User: The target is the addiction module toxin RelE from Ignavibacteriota.

Target sequence: MAGKKRVFFNETPIKPAHGRAIYKVYFVAEGNSSTVMEAFNAFDEDTKEKIKALIINMATHENYQSPQIKYSLSGYSYGEIRPKPHRFFFFQKCGKNYIFFDYILKKRNTLPDRIYKNINIKKEKYEKEFEEFIKGLQ

Starting minibinder sequence: EVDFFEIARATYALRRILYRTRNDDSEEARRKRRMARRFIRELQSPSGDIERVYNQVIRFVREN

Backbone model:
């Protein structure tokens, strides 16, 4: 309670070239920093465009499929998008919402299970916070 | 051109202003919160001039 950093869910509109977005997209920040927004801001333009295209398609189409998207990791209820070598983690909650909440640079072919378990701890926290955030908007 | 990541960062800056001033009852603080809420709505509007709104938001955040 005291000393706990504030969690922010930062919505951005998705404007596809055709049609309209059917999902809302949020990027998580906590206190004065955001792992996902800081990672994105550091990429070159080609990498940024690849990530944007993936997210635009996810938000614009029901059940969009790509080799670069895993909607649910085995054993978990969160997914990832994978524009090599980057991994962006997201969950879906409270209707048609994507919440992007974490990022890692995958330096190896395999990562320890502990990494995914730690991401899951963050996911559980942010999922609960998101439910409260949505109630406060209504 | 302003992309959706830039819009998310602008929204974040505005929400921080709302949070930092939440317990300040001065007229200046209330005005800042009203402006921040209005800007958040404008950034999310599909019909607005996003480039102009974004530039207004960046200026507002720098001044507050």
């Amino acid at each position: 309670m005291a000393g706990k950093k504030r969690v922010f869910f930062n919505e951005t509109p998705i404007k596809p070239a055709h049609g309209r977005a059917i999902y809302k997209v949020y990027f998580v920040a906590e206190g004065n920093s955001s792992t996902v927004m800081e990672a994105f801001n550091a990429f070159d333009e080609d990498t940024k465009e690849k990530i944007k295209a993936l997210i635009i398609n996810m938000a614009t189409h029901e059940n969009y499929q790509s080799p670069q998207i895993k909607y649910s990791l085995s054993g978990y209820s969160y997914g990832e998008i994978r524009p090599k070598p980057h991994r962006f983690f997201f969950f879906q909650k409270c209707g048609k919402n994507y919440i992007f909440f974490d990022y890692i640079l995958k330096k190896r072919n395999t990562l320890p299970d502990r990494i995914y378990k730690n991401i899951n701890i963050k996911k559980e926290k942010y999922e609960k916070e998101f439910e409260e955030f949505i109630k406060g908007l209504q | 051109e302003v992309d959706f990541f830039e819009i998310a960062r602008a929204t974040y800056a505005l929400r921080r202003i709302l949070y930092r001033t939440r317990n300040d009852d001065s007229e200046e603080a209330r005005r800042k919160r009203r402006m921040a809420r209005r800007f958040i709505r404008e950034l999310q509007s599909p019909s607005g001039d996003i480039e102009r709104v974004y530039n207004q938001v960046i200026r507002f955040v720098r001044e507050n």

Expert: All structures and binding effects discussed here are computed predictions, not measurements.

User: In which direction does the binder change p.Phe4Ser/p.Ile7Met/p.Tyr12Leu/p.Pro46Ile shift affinity?

Expert: Downward; predicted affinity drops sharply. In the starting binder, Phe4 nestles among target Thr12, Ile14, Phe27, Lys52, Ile55 and Ile56, while Tyr12 hydrogen-bonds to the backbone of target Gly31 and Ser33. Binder Ile7 and Pro46 meet the target's Thr12 to Lys15 loop. The variant cannot be placed reliably. Small, polar serine seems ill suited to Phe4's greasy site, but no mutation is isolated.

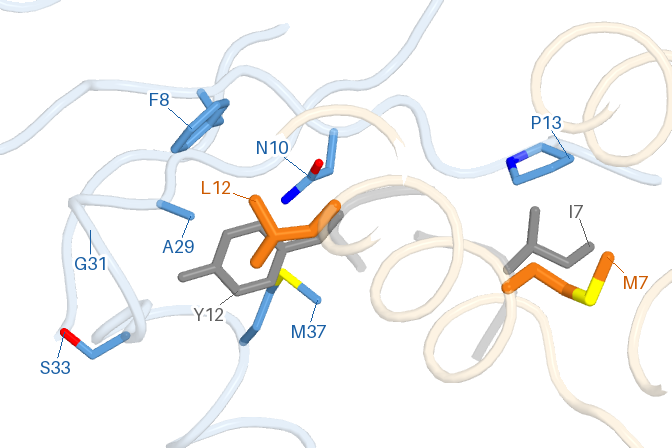
Binder p.Tyr12Leu/p.Ile7Met, with old side chains gray, new ones orange, and target residues including Phe8, Pro13 and Met37 blue. Only one of the repeated predictions is pictured each time, with dashes for its possible hydrogen bonds; only those that persist from model to model count as bonds in the text.

User: How does p.Ile7Arg alter recognition of the target?

Expert: Predicted recognition worsens greatly. Binder Ile7, in the first helix, rests against target Thr12 and Pro13, and with arginine no convincing complex forms. A long, charged side chain probably fits this loop poorly.

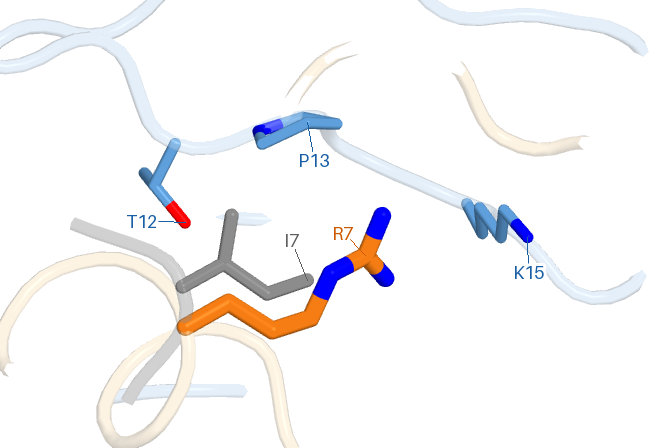
Binder p.Ile7Arg beside target Thr12, Pro13 and Lys15.

User: Is p.Phe4Val/p.Phe5Tyr/p.Arg16Tyr/p.Tyr19Gln a weaker or stronger partner?

Expert: Much weaker, the prediction suggests, with no dependable binding arrangement. Binder Phe5 normally lies against target Phe27, Phe40, Ile51 and Lys52, while binder Arg16 and Tyr19 cover target Phe8. Shrinking Phe4 and adding a hydroxyl to Phe5 could spoil the nonpolar fit, though the other mutations may contribute.

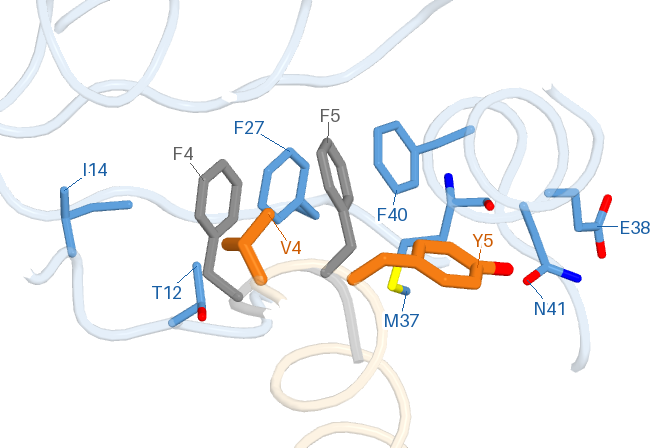
Binder p.Phe4Val/p.Phe5Tyr overlaid on the earlier pose, near target Ile14, Phe27 and Phe40.

User: What is the expected outcome of p.Phe5Met?

Expert: Probably greatly diminished binding. Methionine is hydrophobic too, yet the modelled binder has no settled position. The site lined by target Phe27 and Phe40 seems to need phenylalanine's flat, nonpolar ring.

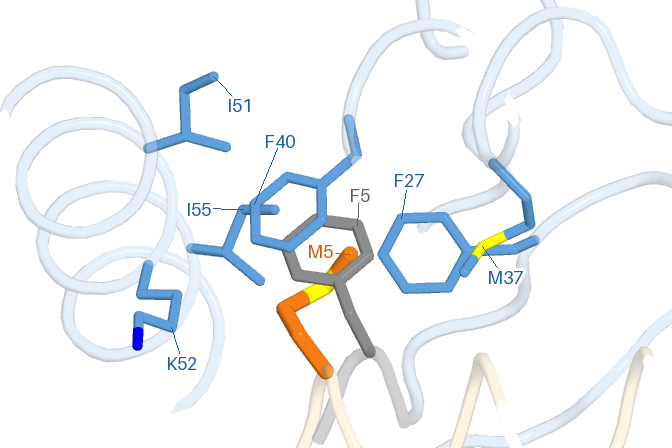
Binder p.Phe5Met among target Phe27, Phe40, Ile51 and Lys52.

User: Is p.Tyr12His beneficial, detrimental or neutral?

Expert: Strongly beneficial in the prediction, so this variant becomes the parent sequence for the next step. Midway along the first helix, histidine keeps tyrosine's contacts with target Phe8, Asn10, Ala29 and Met37 and its hydrogen bond to the Gly31 backbone. It gives up the bond to target Ser33, but touches Asn32 and bonds through its own backbone to Asn10.

Binder Arg9 also gains a hydrogen bond to target Asn41, and binder Arg16 reaches target Asn32. The smaller ring may let the helix seat better.

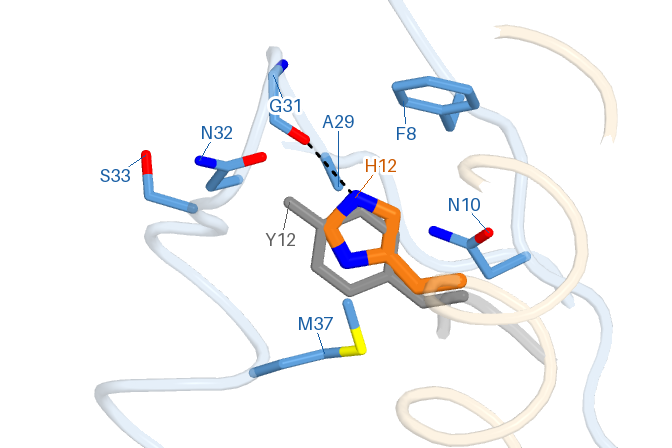
Binder p.Tyr12His with target Phe8, Asn10, Gly31, Asn32 and Met37.

User: Briefly, how does p.Glu1Ser/p.Thr11Ile/p.Arg15His/p.Ser47Pro change binding?

Expert: It leaves predicted binding about as is, and the parent sequence stays. Binder loop positions 1 and 47 make no lasting contact, and Ile11 touches target Asn10 as threonine does. Binder His15 keeps target Phe8 but loses Phe133 and the bond to the Phe9 backbone. Binder Ala8 gains target Thr12, while binder Phe4 and His12 lose backbone hydrogen bonds and Gln44 leaves target Glu11. The contacts do not explain why these losses cost so little.

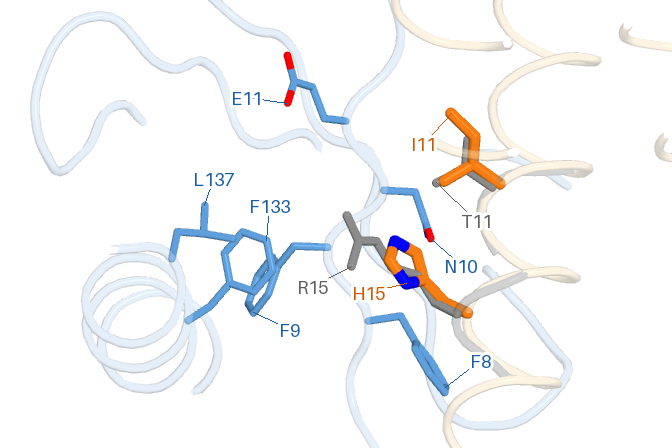
Binder p.Arg15His/p.Thr11Ile near target Phe8, Phe9, Asn10 and Phe133.

User: Which way does p.Arg38Ala move affinity?

Expert: Neither way; predicted affinity is about unchanged, and the mutation is not kept. Neither side chain steadily engages the target from this second-helix position, which probably explains the tolerance.

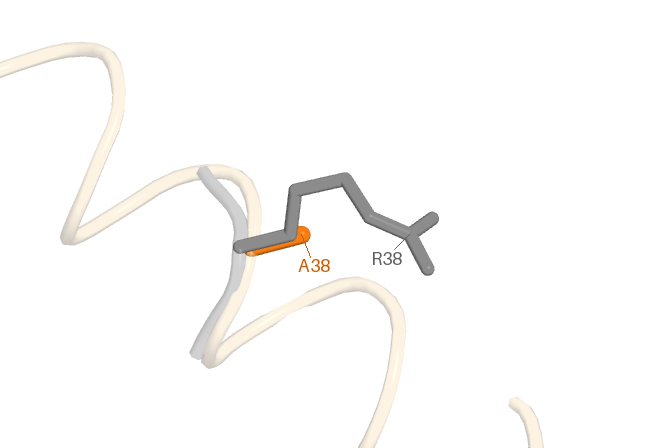
Binder p.Arg38Ala, with no target residue close enough to draw.

User: What happens to recognition with p.Ile7Gly/p.Arg15Pro/p.Arg16Tyr/p.Leu43Glu?

Expert: It worsens severely in the prediction, leaving no credible complex. The step removes binder Ile7 from target Pro13, along with the arginines that flank target Phe8 and hydrogen-bond to Phe9 and Asn32. Binder Leu43 only grazes the target. Glycine and proline also tend to destabilise helices, so the first helix itself may suffer.

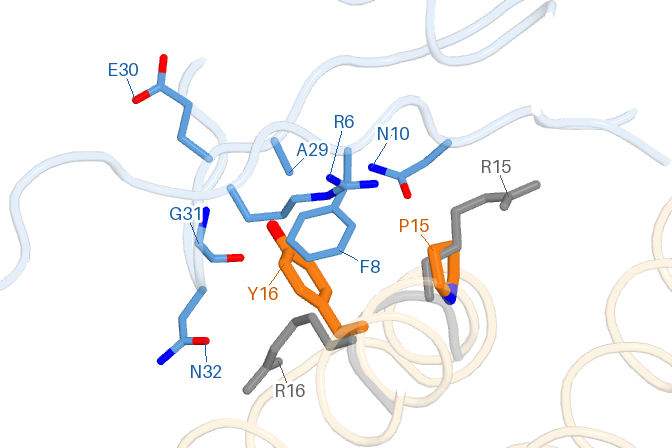
Binder p.Arg16Tyr/p.Arg15Pro overlaid on the earlier pose, near target Phe8, Asn10 and Asn32.

User: Does p.Ile7Ala/p.Arg16Leu/p.Leu43Glu/p.Gln44Asn make a stronger or weaker partner?

Expert: A far weaker one, as modelled. Binder Leu16 still meets target Phe8 but loses arginine's packing and hydrogen bond with target Asn32, and binder His12 loses its bond to target Asn10. The other mutated positions keep their partners. New hydrogen bonds to target Glu11 and Lys15 apparently do not compensate. Losing Asn32 may matter, but this step does not isolate it.

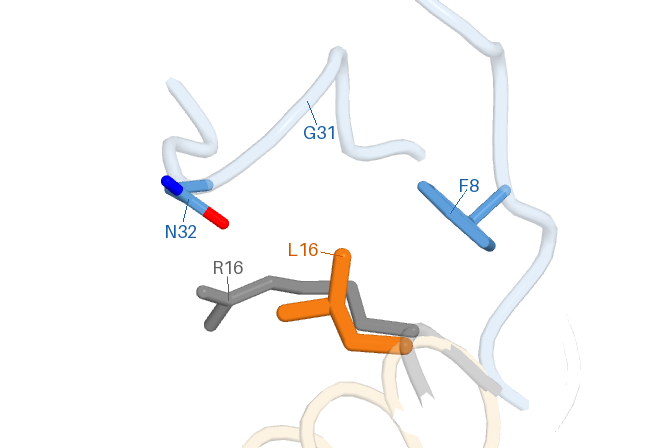
Binder p.Arg16Leu beside target Phe8, Gly31 and Asn32.

User: What outcome is expected from p.Asp3Val/p.Phe5Leu/p.Ile7Leu/p.Gln44Lys?

Expert: Much poorer binding is expected, with no trustworthy placement. In the parent sequence, Asp3, Ile7 and Gln44 touch target Lys52, Pro13 and Glu11, respectively. Losing the binder's Phe5 ring is a plausible cause, given the methionine result, although any of these mutations could contribute.

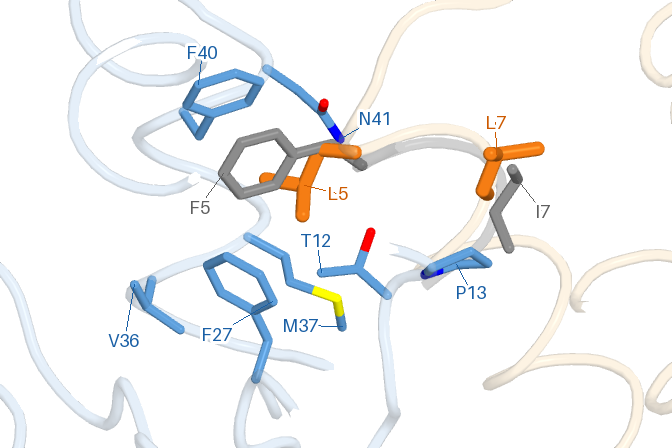
Binder p.Phe5Leu/p.Ile7Leu near target Thr12, Pro13, Phe27 and Phe40.

User: Which label fits p.Phe5His: beneficial, detrimental or neutral?

Expert: Highly detrimental, by prediction; the binder no longer docks convincingly. Histidine keeps a flat ring, but it is smaller and polar, which probably suits target Phe27, Phe40 and Ile51 poorly.

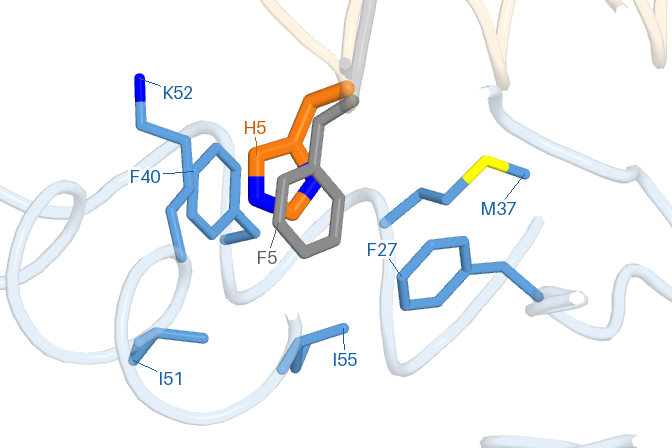
Binder p.Phe5His overlaid on the earlier pose, among target Phe27, Phe40 and Ile51.

User: What does p.Thr11Ile/p.Arg15Asn/p.Gln44Leu/p.Ser47Pro do to binding?

Expert: It boosts predicted binding, and all four mutations enter the parent sequence. Binder Asn15 stays against target Phe8 and trades the Phe9 and Phe133 contacts for a hydrogen bond to target Asn10. From the second helix, Leu44 reaches target Thr12 as well as Glu11. Binder Phe5 gains target Ile55, although His12 loses its backbone bond to target Asn10.

Binder Ile11 still touches target Asn10, and Pro47 stays off the interface. Both appear in an earlier neutral step, which points toward Asn15 or Leu44 without separating them.

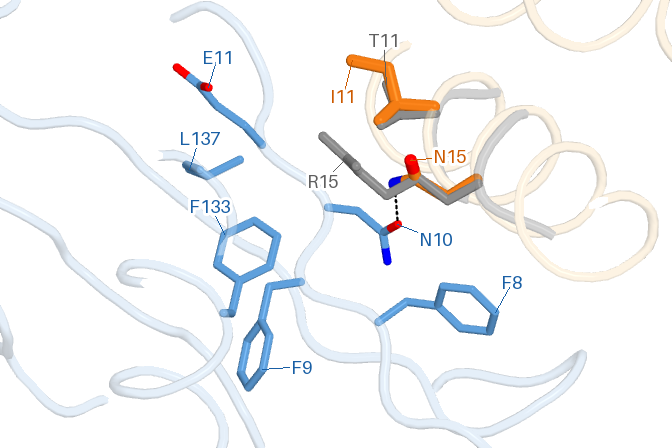
Binder p.Arg15Asn/p.Thr11Ile near target Phe8, Asn10, Glu11 and Phe133.

User: In which direction does p.Phe5Tyr/p.Ala8Met/p.His12Ile/p.Arg16Ser shift affinity?

Expert: Steeply downward in the prediction, with no reliable bound structure. Binder Phe5 and Ala8 both face target Phe27, so enlarging them may crowd it. Replacing binder His12 and Arg16 also removes the side chains engaging target Gly31 and Asn32. The individual costs are unknown.

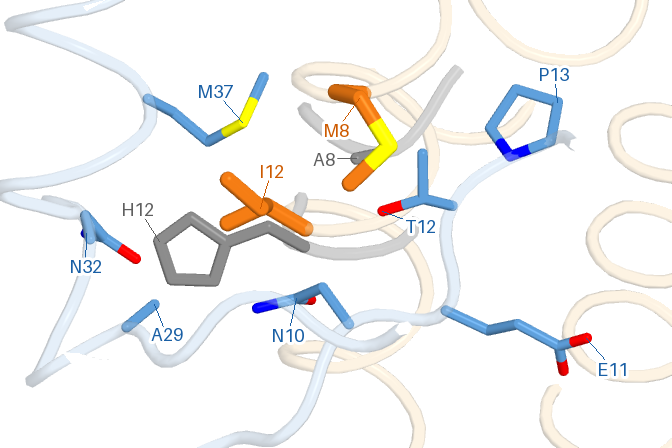
Binder p.His12Ile/p.Ala8Met near target Asn10, Thr12, Ala29 and Met37.

User: How does p.Arg9Tyr affect recognition?

Expert: Predicted recognition worsens. Binder Arg9 lies along target Met37 and hydrogen-bonds to Asn41. Tyrosine keeps both interactions and adds bonds to the backbone of target Met37 and Glu38, so the contacts do not explain the decline. Extra hydrogen bonds need not mean a better design.

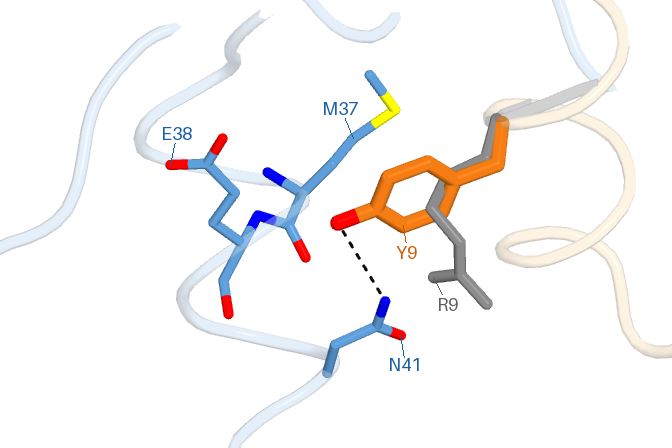
Binder p.Arg9Tyr beside target Met37, Glu38 and Asn41.

User: Is p.Phe4Ile/p.Arg9Val/p.Leu43Thr/p.Leu44Thr a weaker or stronger partner?

Expert: Weaker, it appears from the prediction. Binder Ile4 keeps the backbone bond to target Thr12 and much of the packing, but misses target Phe27 and Ile56. Binder Val9 only brushes target Met37 and Asn41, Thr44 loses target Thr12, and Thr43 remains peripheral. These smaller side chains may simply lack reach.

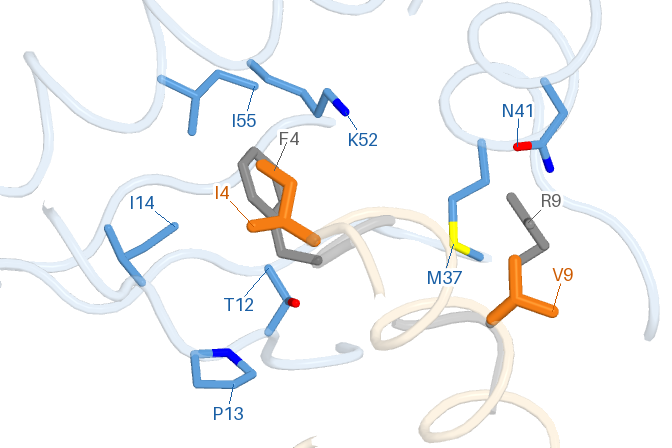
Binder p.Phe4Ile/p.Arg9Val near target Thr12, Ile14, Met37 and Asn41.

User: What is the expected outcome of p.Phe5Val/p.Arg9Asn/p.His12Lys/p.Asn15Ala?

Expert: Probably drastically diminished binding, as no well-defined complex is predicted. The binder loses the Phe5 ring beside target Phe27 and Phe40, plus the side chains bonding to target Asn41, Gly31 and Asn10. Both nonpolar and polar recognition may suffer.

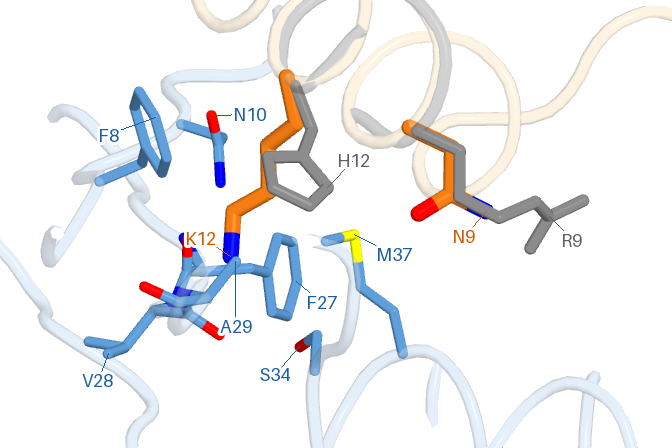
Binder p.His12Lys/p.Arg9Asn overlaid on the earlier pose, near target Phe8, Asn10, Ala29 and Met37.

User: Choose a label for p.Ile11Met: beneficial, detrimental or neutral.

Expert: Neutral, as computed, so the parent sequence keeps isoleucine. Either residue leans on target Asn10. Binder Ala8 and His12 pick up target Thr12 and Ser33, respectively, without evident benefit.

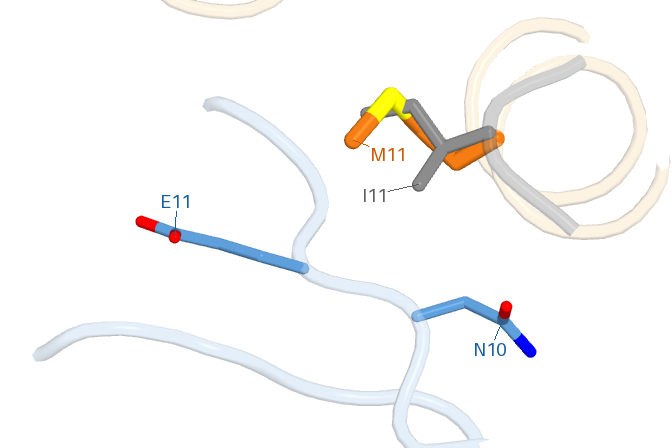
Binder p.Ile11Met beside target Asn10 and Glu11.

User: Briefly, how does p.Arg9Leu/p.Ile11Val/p.Arg16Asn/p.Leu44Ile change binding?

Expert: It badly erodes predicted binding. Binder Leu9 keeps target Met37 but loses the bond to Asn41. Binder Asn16 keeps target Phe8 and exchanges Asn32 for a bond to the Gly31 backbone. Binder Val11 retains target Asn10, but Ile44 loses target Thr12 and Phe5 loses target Ile55. These losses may add up.

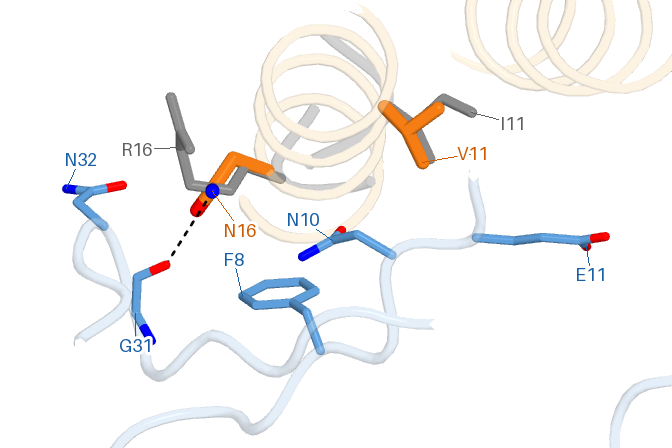
Binder p.Arg16Asn/p.Ile11Val near target Phe8, Asn10, Gly31 and Asn32.

User: Which way does p.Asp3Tyr shift affinity?

Expert: Downward; predicted affinity drops. Binder Asp3, just before the first helix, forms a salt bridge with target Lys52. Tyrosine instead hydrogen-bonds to target Glu45 and Glu49, and binder Phe5 loses target Ile55. The charge pair may help hold the neighbouring phenylalanines in place.

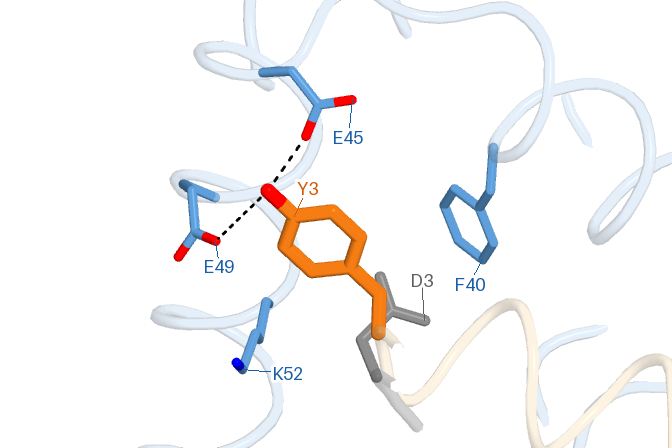
Binder p.Asp3Tyr near target Glu45, Glu49 and Lys52.

User: Which design is best overall?

Expert: The one carrying p.Thr11Ile/p.Tyr12His/p.Arg15Asn/p.Gln44Leu/p.Ser47Pro, which is predicted to bind far better than the start, with a confidently modelled interface.

Its sequence: EVDFFEIARAIHALNRILYRTRNDDSEEARRKRRMARRFIRELLSPPGDIERVYNQVIRFVREN

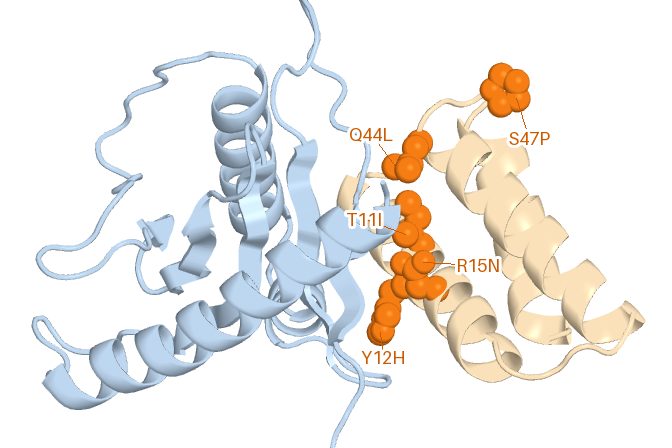
The whole final complex, with the target pale blue, the binder pale orange and side chains that differ from the start as orange spheres.

User: What does this target want from a binder?

Expert: The predictions favor a helix anchored by Phe4 and Phe5 in the nonpolar patch around target Phe27, Phe40 and Ile55, with an acidic residue at binder position 3 facing target Lys52. Further along, they favor histidine over tyrosine at position 12, the clearest single gain, and arginines at 9 and 16, which combine packing with hydrogen bonds to target Asn41 and Asn32.

Binder Asn15 and Leu44 are favored as part of a group, while position 11 accepts isoleucine or methionine. Binder Ile7 against target Pro13, Ala8 against target Phe27 and Tyr19 against target Arg6 and Phe8 complete the face, though the last two are never varied alone.

The predictions argue against methionine or histidine at binder position 5, arginine at 7, and tyrosine at 3 or 9. Every variant that replaces Phe4 or Arg16 also fares worse, as does the one putting glycine and proline in the first helix, although that evidence comes only from combined mutations.